# Designing an antibody Fv against a bacterial RelE/ParE family toxin

The target, a type II toxin-antitoxin system RelE/ParE family toxin: MPYEIILAPEAVEDLRGLRADVRQKVREAIETFLKYEPTKVSKSRIKRLRGMSRPQYRLRVDEIRVFYDVTDETVEILAIVPKLEAETWLAQEGEPDEGSSPSGNSERSI

The starting Fv, numbered sequentially along each chain: VH: EVQLVESGGGLVQPGGSLRLSCAASGFNFDYNYMNWVRQAPGKGLEWVGFIGIKIYSDTTEYSTSVKGRFTISRDNSKNTLYLQMNSLRAEDTAVYYCARDDQLIDTIFWGQGTLVTVSS VL: DIQMTQSPSSLSASVGDRVTITCRASSSVGPRHWYQQKPGKAPKLLIYDTSNLESGVPSRFSGSGSGTDYTLTISSLQPEDFATYYCQQDVSGRFTFGQGTKLEIK

The two are predicted to dock like this:
Amino acid sequence: MPYEIILAPEAVEDLRGLRADVRQKVREAIETFLKYEPTKVSKSRIKRLRGMSRPQYRLRVDEIRVFYDVTDETVEILAIVPKLEAETWLAQEGEPDEGSSPSGNSERSI
Amino acid sequence: EVQLVESGGGLVQPGGSLRLSCAASGFNFDYNYMNWVRQAPGKGLEWVGFIGIKIYSDTTEYSTSVKGRFTISRDNSKNTLYLQMNSLRAEDTAVYYCARDDQLIDTIFWGQGTLVTVSS
Amino acid sequence: DIQMTQSPSSLSASVGDRVTITCRASSSVGPRHWYQQKPGKAPKLLIYDTSNLESGVPSRFSGSGSGTDYTLTISSLQPEDFATYYCQQDVSGRFTFGQGTKLEIK
């Protein structure tokens, strides 16, 4: 069964804000790579974002980055951003894994 | 085979209320934004509003011509979209279409419509 | 709010003619689509996002445009193309439709 593709409200606006030719390429890439095998990591297309609980993955489409999460039978597209804005977006909107806290020492002593 | 079947249209007096239903099949209703669009006799198409999906709190938006009088809701357990119309006016006379908006693939699917006539 | 203005509002043409319908948006923000509506029927998507032909739509239909000006072209009109045609813009989920162009076949 193919995964259900859901676009978060931000991602809908991101997609609609692209030039028409770029938007069509992004649509086609999502269909090609995320509908059946969204977790199949590759050298250039799909990357698992280490240390991140949200987004879990990134799909590359030329100069565009598609950030998404995968659950059961669903792919949630969180953002569609230019490569040049991707690090900023991750810094502002990304949620690190619970166990990846930089301090680690905020826990009580045992 | 996607299908959208509207029902609940009929004759109603000005100031009255009516609830339209749209039965959906052939796709995953829970994950699709749904719209109402209307067409007055002999006139063009007018967007009424949309409802989003449960994961994003079923957010709704309305055209200014109906805001405050119409309410869109959905029941995912019944694959049904609703339009509650209150304080009806003569200018609300139209065929009302249910429409699925595919925000990724740009496939828009329309129902066959249901006629609402607001007349005294 | 975005307004969509179609030209002409009605048109009479013969089978085999090339027909062009234009649509002007008040601002250039988001995808533009074309629909065909026959009497007593729901609208049918023909062209999505300016120039992409919907599956099952004959290749005699094409769309083009940039900025605020968009066109629908039928390269060789057929008897079944008698209908009303609407342009539409989708911005943030909000649909705005042109007033329609009624195409009559002579």

All structures and binding outcomes here are computed, and none has been measured.

## Heavy-chain Ile55→Leu + Gln103→Thr, light-chain Gly30→Tyr + Gly93→Gln

What happens when two glycines gain side chains and two other residues change shape? Predicted affinity increases over the starting design, and this becomes the current lead.

Light-chain Tyr30 hydrogen-bonds to target Arg23 and the backbone of Arg16, where glycine hardly made contact, and Gln93 newly reaches target Val12. Heavy-chain Leu55 sits more snugly against target Ile6 and Glu76, while Thr103 keeps the contact with Val12. Fuller coverage probably helps, though no single substitution can take the credit.

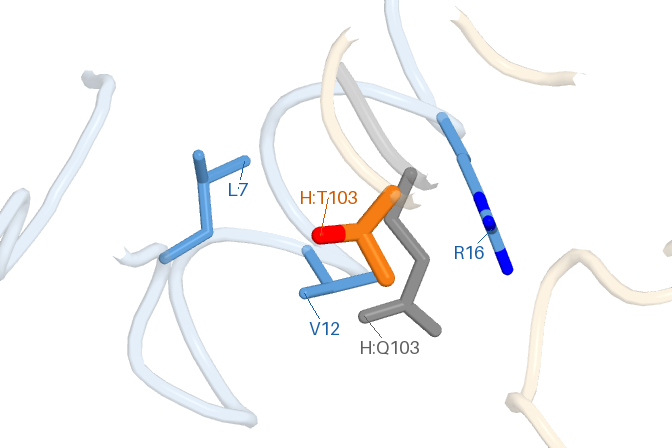
Heavy-chain Gln103→Thr near target Leu7, Val12 and Arg16, with the old side chain gray, the new one orange and target residues blue. Here and below, any dashes link polar atoms that lie close in one sampled model; the text counts only contacts that most of the models share.

## Heavy-chain Asn28→His + Leu55→Trp, light-chain Asp49→Glu + Asp90→Glu

Is there room for four larger side chains? Predicted affinity decreases sharply, and the model cannot place the Fv reliably.

In the current lead, light-chain Asp49 forms salt bridges with target Arg23 and Arg27, and Asp90 with Arg16. Glutamate keeps the charge but lengthens the reach. Heavy-chain Asn28 only grazes target Glu4, while Leu55 already rests on Ile6 and Glu76, where tryptophan may be too bulky. The cause remains uncertain.

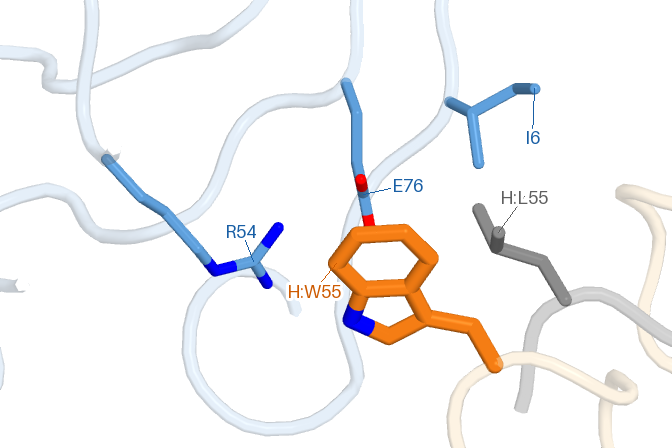
Heavy-chain Leu55→Trp with target Ile6, Arg54 and Glu76.

## Heavy-chain Tyr56→Asp, light-chain Arg32→Met

What if one chain gains an acid and the other loses a base? The design is a much poorer predicted binder, with no dependable docking position.

Light-chain Arg32 lies near three target arginines, so methionine should ease repulsion. But heavy-chain Tyr56, in CDR-H2, covers target Ala8 and Pro9 and hydrogen-bonds to Glu76. Aspartate would remove that ring and bring two acids together, plausibly outweighing any relief.

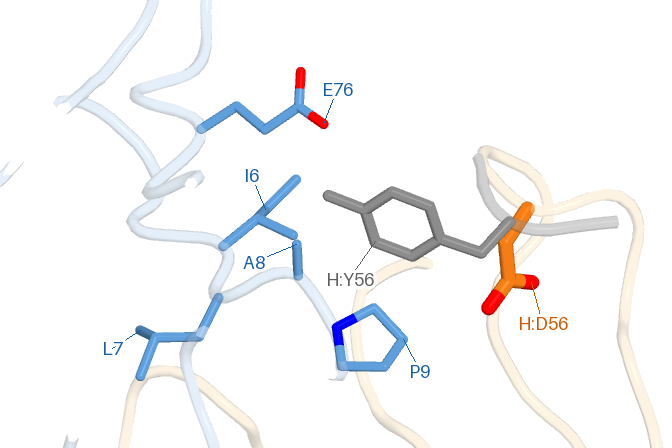
Heavy-chain Tyr56→Asp, overlaid on the earlier pose, with target Ile6, Leu7, Ala8, Pro9 and Glu76.

## Heavy-chain Tyr31→Ala, light-chain Tyr30→Trp

Can one tyrosine shrink while another grows? Predicted affinity decreases.

Heavy-chain Ala31 still touches Glu4 and Ile6 on the target's strands but cannot reach Thr74. Light-chain Trp30 lies against target Arg16 and Gly17 without tyrosine's two hydrogen bonds. Either loss could contribute.

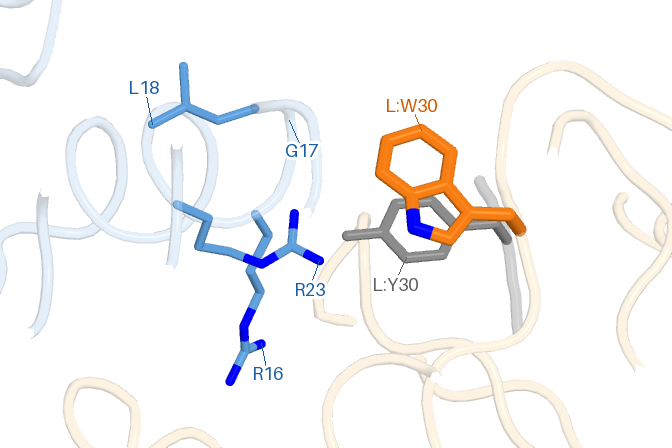
Light-chain Tyr30→Trp with target Arg16, Gly17, Leu18 and Arg23.

## Heavy-chain Tyr31→Trp + Tyr33→Thr + Tyr56→Arg, light-chain Asp49→Gln

How does the Fv fare with three tyrosines and an aspartate replaced? It is a far poorer predicted binder, and its placement becomes uncertain.

Heavy-chain Arg56 could in principle pair with target Glu76, but it gives up the ring over Ala8 and Pro9. Tyr33's hydrogen bond to the target Leu7 backbone and Tyr31's fit are also at stake, and neutral light-chain Gln49 cannot form salt bridges. These effects cannot be separated.

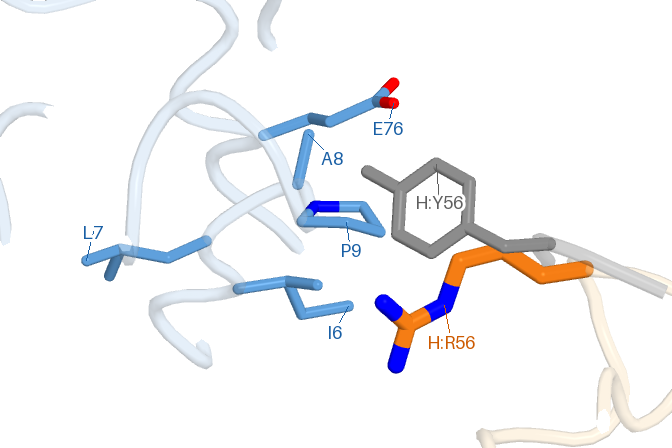
Heavy-chain Tyr56→Arg, overlaid on the earlier pose, with target Ile6, Leu7, Ala8, Pro9 and Glu76.

## Heavy-chain Leu104→Glu + Asp106→Trp

Can CDR-H3 move its acid and add a ring? Predicted affinity decreases steeply.

Heavy-chain Leu104 lay among target Ile5, Leu7 and Ile30, a nonpolar patch ill suited to a charge. Glu104 instead ends up near the like-charged target Glu4. Trp106 touches target Arg27 but forfeits aspartate's salt bridges to Arg16 and Arg27.

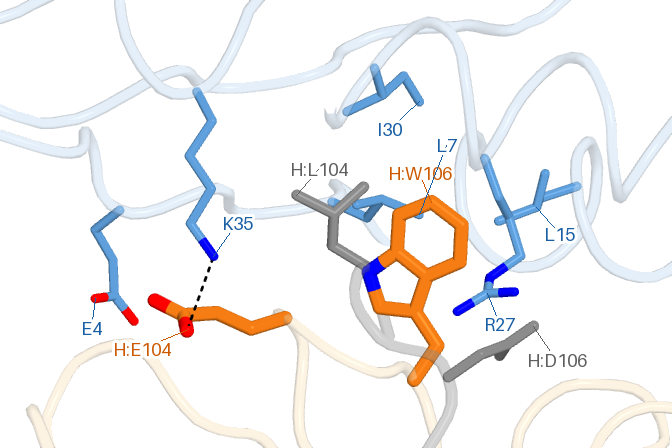
Heavy-chain Leu104→Glu + Asp106→Trp, with the old binder overlaid on the new pose, beside target Glu4, Leu7, Leu15, Arg27, Ile30 and Lys35.

## Heavy-chain Tyr31→Phe, light-chain Tyr30→Phe

Do these two hydroxyl groups matter? Predicted affinity is essentially unchanged, so the current lead stays.

Heavy-chain Phe31 keeps the contacts with target Glu4, Ile6 and Thr74, suggesting that the ring does the work. Light-chain Phe30 loses both hydrogen bonds and only brushes the target, so those bonds seem to add little.

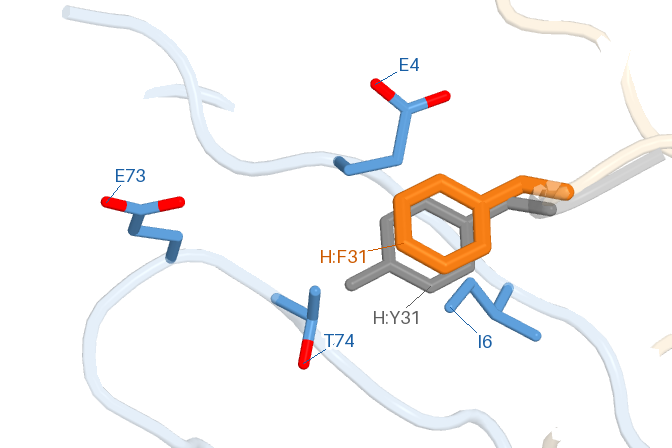
Heavy-chain Tyr31→Phe with target Glu4, Ile6, Glu73 and Thr74.

## Light-chain Ser92→Asn + Gln93→Asp

What do an amide and an acid do in CDR-L3? They give a much poorer predicted binder, which the model cannot dock with confidence.

Light-chain Ser92 lightly touches target Glu13, and Gln93 rests on Val12. Aspartate would put negative charge beside a nonpolar side chain and near Glu13, a possible reason for the loss.

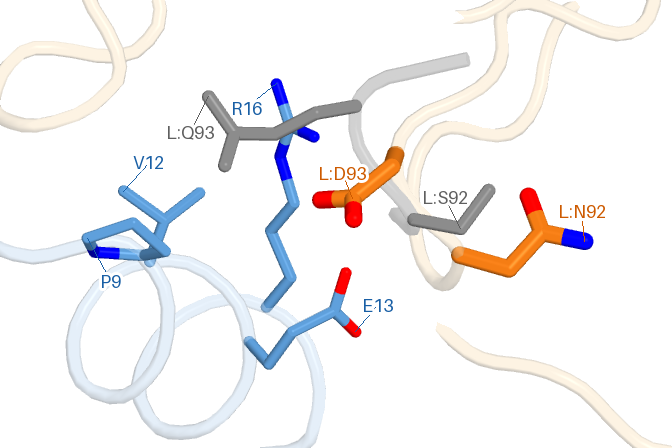
Light-chain Ser92→Asn + Gln93→Asp with target Pro9, Val12, Glu13 and Arg16.

## Heavy-chain Asn28→Thr, light-chain Asp90→Ser

What comes of small hydroxyl side chains at these sites? Predicted affinity increases greatly, and both substitutions enter the current lead.

Heavy-chain Thr28 hydrogen-bonds to target Glu4, which asparagine only grazed. Light-chain Ser90 gives up the salt bridge to target Arg16 but still touches it. CDR-H3 also adjusts: heavy-chain Leu104 meets target Glu31, the Ile105 backbone bonds to Arg27, and Asp106 settles against Arg16. The gain may reflect this broader fit.

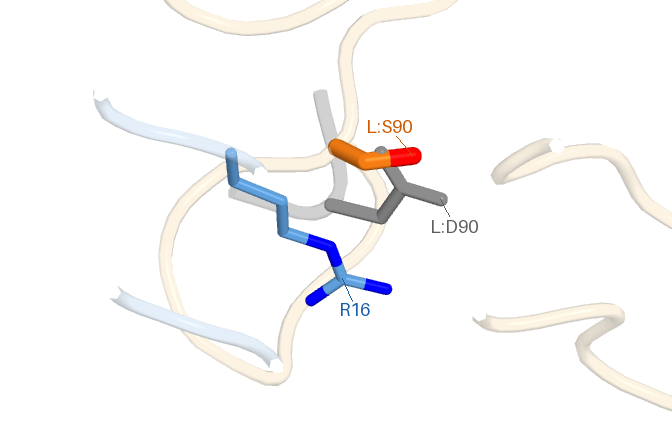
Light-chain Asp90→Ser with target Arg16.

## Light-chain Asp49→Ser + Arg94→Ala

Does the same aspartate-to-serine exchange suit CDR-L2, alongside the loss of an arginine? Predicted affinity decreases dramatically.

Light-chain Ser49 offers a hydrogen bond to target Arg27 in place of salt bridges to Arg23 and Arg27. Arg94 had only skimmed target Arg16, and alanine makes no lasting contact. The missing acid is the likelier cause, although Arg94 could matter indirectly.

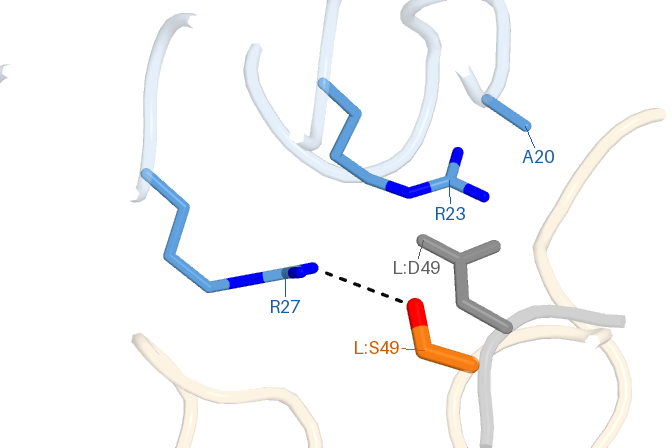
Light-chain Asp49→Ser with target Ala20, Arg23 and Arg27.

## Heavy-chain Tyr56→Pro, light-chain Val29→Ala

Can more compact side chains serve here? This is a far poorer predicted binder.

Neither new residue keeps hold of the target. Heavy-chain Pro56 loses the contacts with target Ala8, Pro9 and Glu76, and may also reshape its loop. Light-chain Ala29 loses valine's contacts with target Gly17 and Leu18 and its backbone bond to Arg23.

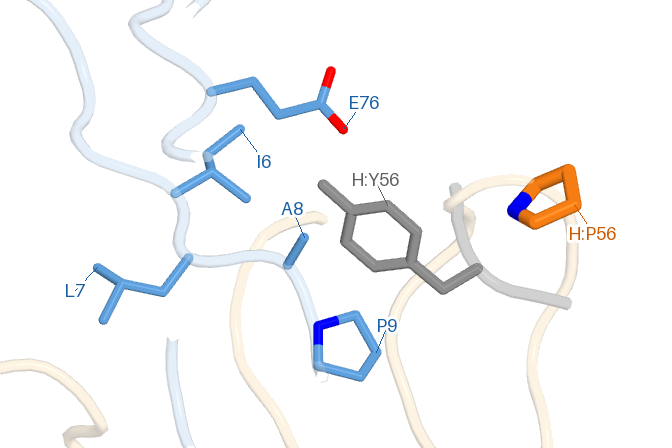
Heavy-chain Tyr56→Pro with target Ile6, Leu7, Ala8, Pro9 and Glu76.

## Heavy-chain Ile105→Tyr, light-chain Ser92→Lys

What do longer side chains find along the target's helices? The design is a better predicted binder and takes over as the current lead.

Heavy-chain Ile105 offered only a backbone bond to target Arg27. Tyr105 keeps it, lies against Arg27 and Glu31, and hydrogen-bonds to Glu31. Light-chain Lys92 bonds through its backbone to target Glu13 and Arg16, with no salt bridge. Tyrosine's added surface is thus the more evident explanation, though it is not tested alone.

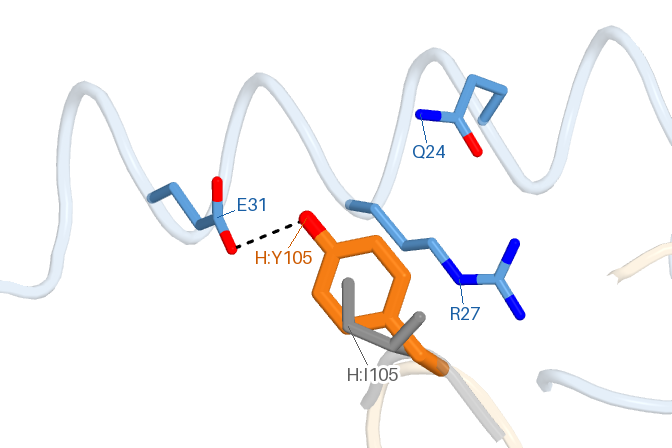
Heavy-chain Ile105→Tyr with target Gln24, Arg27 and Glu31.

## Heavy-chain Asp106→Thr, light-chain Ser90→Lys

How sensitive is the charge around target Arg16? Predicted affinity holds about level, and the current lead is kept.

Heavy-chain Thr106 loses the salt bridge to Arg16, and light-chain Lys90 makes no steady contact where serine made little. New hydrogen bonds from heavy-chain Thr28 and Asn32 to target Glu4, and from Thr103 to Leu7, may compensate, even as Tyr31 and Tyr33 lose contacts.

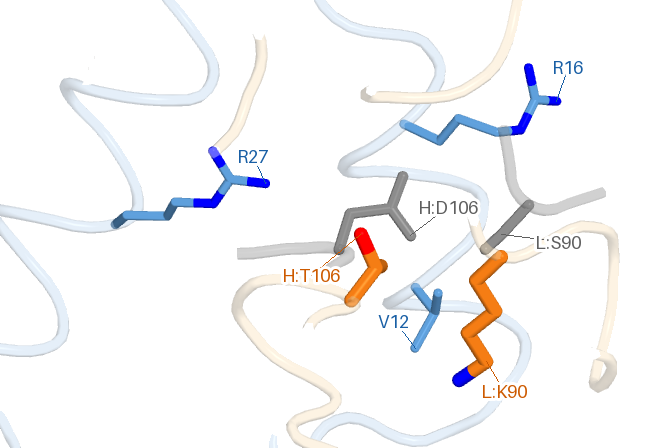
Heavy-chain Asp106→Thr and light-chain Ser90→Lys with target Val12, Arg16 and Arg27.

## Heavy-chain Tyr31→Gly + Thr103→Tyr

Can a ring leave CDR-H1 if CDR-H3 gains one? Predicted affinity decreases by a wide margin.

Heavy-chain Gly31 scarcely touches target Glu4 and Ile6 and misses Thr74. Tyr103 merely contacts target Val12, as threonine did, while Tyr33 loses its bond to Leu7. The added bulk apparently does not make up for the uncovered strands.

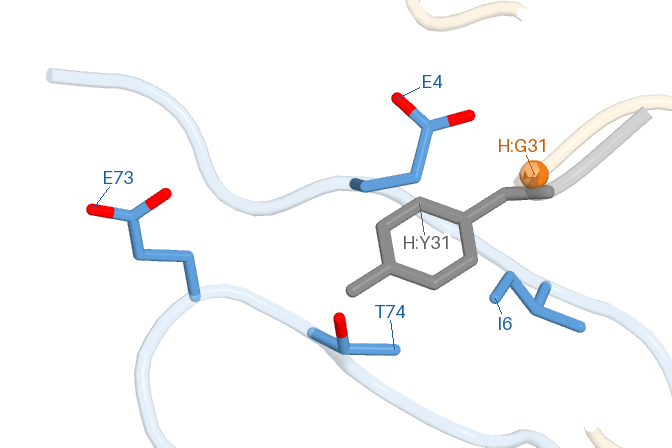
Heavy-chain Tyr31→Gly with target Glu4, Ile6, Glu73 and Thr74.

## Heavy-chain Tyr31→His, light-chain Asp49→Ser

Will a smaller, polar ring do, paired with serine in CDR-L2? The result is a poorer predicted binder.

Heavy-chain His31 keeps target Glu4 and Ile6 but, like alanine, misses Thr74. Light-chain Ser49 again exchanges two salt bridges for a hydrogen bond to target Arg27. Both may cost something.

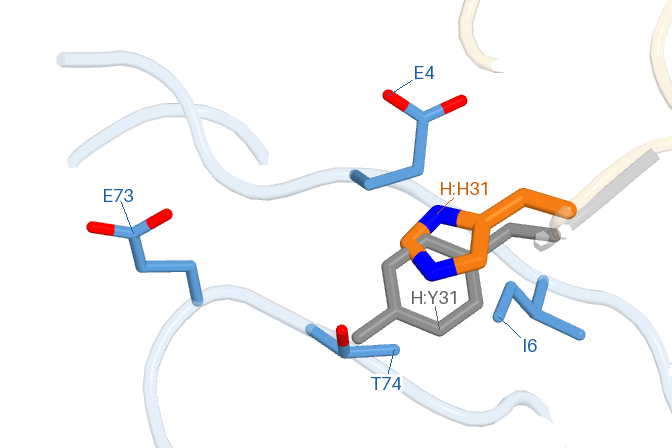
Heavy-chain Tyr31→His with target Glu4, Ile6, Glu73 and Thr74.

## Heavy-chain Tyr105→Ile, light-chain Ser90→Asp

What happens when two starting residues return? Predicted affinity decreases.

Heavy-chain Ile105 keeps the backbone bond to target Arg27 but loses the ring's contacts with Arg27 and Glu31. Light-chain Asp90 touches target Arg16 without regaining its salt bridge. This supports the earlier substitutions as a pair, without dividing the credit.

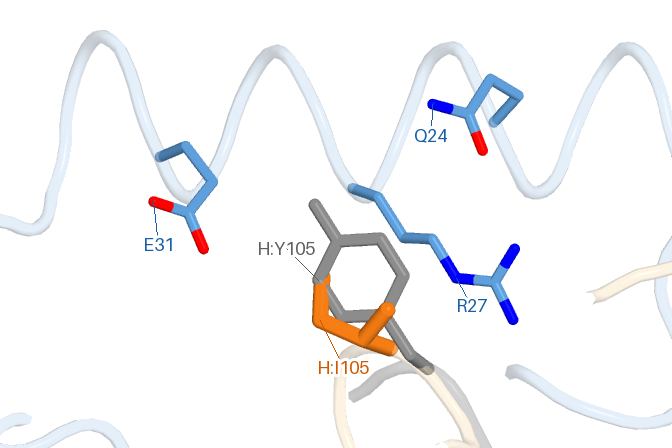
Heavy-chain Tyr105→Ile with target Gln24, Arg27 and Glu31.

## Heavy-chain Leu104→Phe + Tyr105→Leu + Asp106→Ser, light-chain Asp49→Pro

Can the CDR-H3 ring shift by one position while two acids go? The design is a much poorer predicted binder.

Heavy-chain Phe104 adds contacts with target Leu7 and Ile30, but Leu105 hardly reaches Arg27 or Glu31. Ser106 exchanges the salt bridge to target Arg16 for a hydrogen bond to Arg27, and light-chain Pro49 loses both its salt bridges. Any benefit from phenylalanine seems swamped.

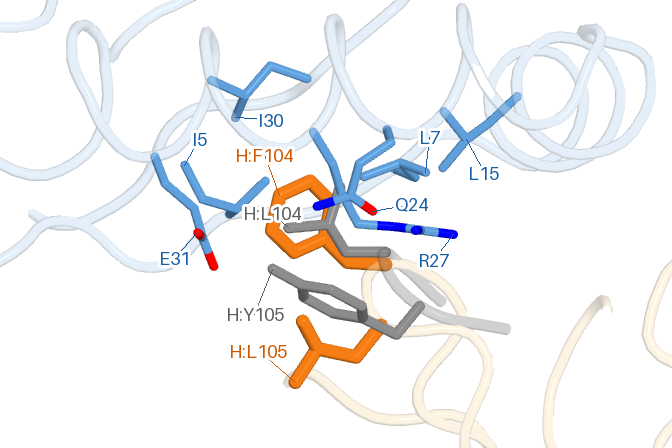
Heavy-chain Leu104→Phe + Tyr105→Leu with target Ile5, Leu7, Leu15, Gln24, Arg27, Ile30 and Glu31.

## The resulting Fv and what the target wants

The best design carries heavy-chain Asn28→Thr + Ile55→Leu + Gln103→Thr + Ile105→Tyr and light-chain Gly30→Tyr + Asp90→Ser + Ser92→Lys + Gly93→Gln. It is a far better predicted binder than the start, with a confidently modelled interface.

Its sequence: VH: EVQLVESGGGLVQPGGSLRLSCAASGFTFDYNYMNWVRQAPGKGLEWVGFIGIKLYSDTTEYSTSVKGRFTISRDNSKNTLYLQMNSLRAEDTAVYYCARDDTLYDTIFWGQGTLVTVSS VL: DIQMTQSPSSLSASVGDRVTITCRASSSVYPRHWYQQKPGKAPKLLIYDTSNLESGVPSRFSGSGSGTDYTLTISSLQPEDFATYYCQQSVKQRFTFGQGTKLEIK

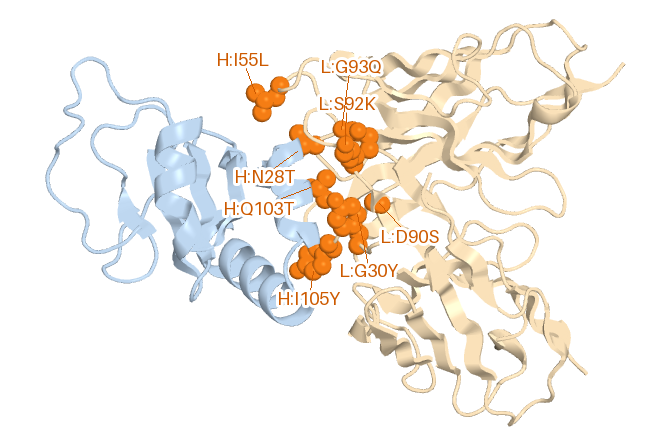
The final complex, with the target pale blue, the binder pale orange and side chains that differ from the start as orange spheres.

Along the target's strands and adjoining loop, the predictions favor heavy-chain aromatic rings: tyrosine or phenylalanine at 31 over target Glu4, Ile6 and Thr74, and Tyr56 over Ala8, Pro9 and Glu76. Heavy-chain Thr28 and Tyr33 supply hydrogen bonds, and Leu55 covers target Ile6.

Along the helices, they favor heavy-chain Leu104 and Tyr105 against target Arg27 and Glu31, compact Thr103 on Val12, and light-chain Asp49 pairing with Arg23 and Arg27. Charge near target Arg16 looks more negotiable: light-chain 90 does well as serine, and heavy-chain 106 can be threonine, at least alongside light-chain Lys90.

The predictions argue against replacing light-chain Asp49 or heavy-chain Tyr56, shrinking the ring at heavy-chain 31, or placing acids by nonpolar target surface at heavy-chain 104 or light-chain 93. Since every design combines substitutions, these preferences are inferences, firmest where several designs agree.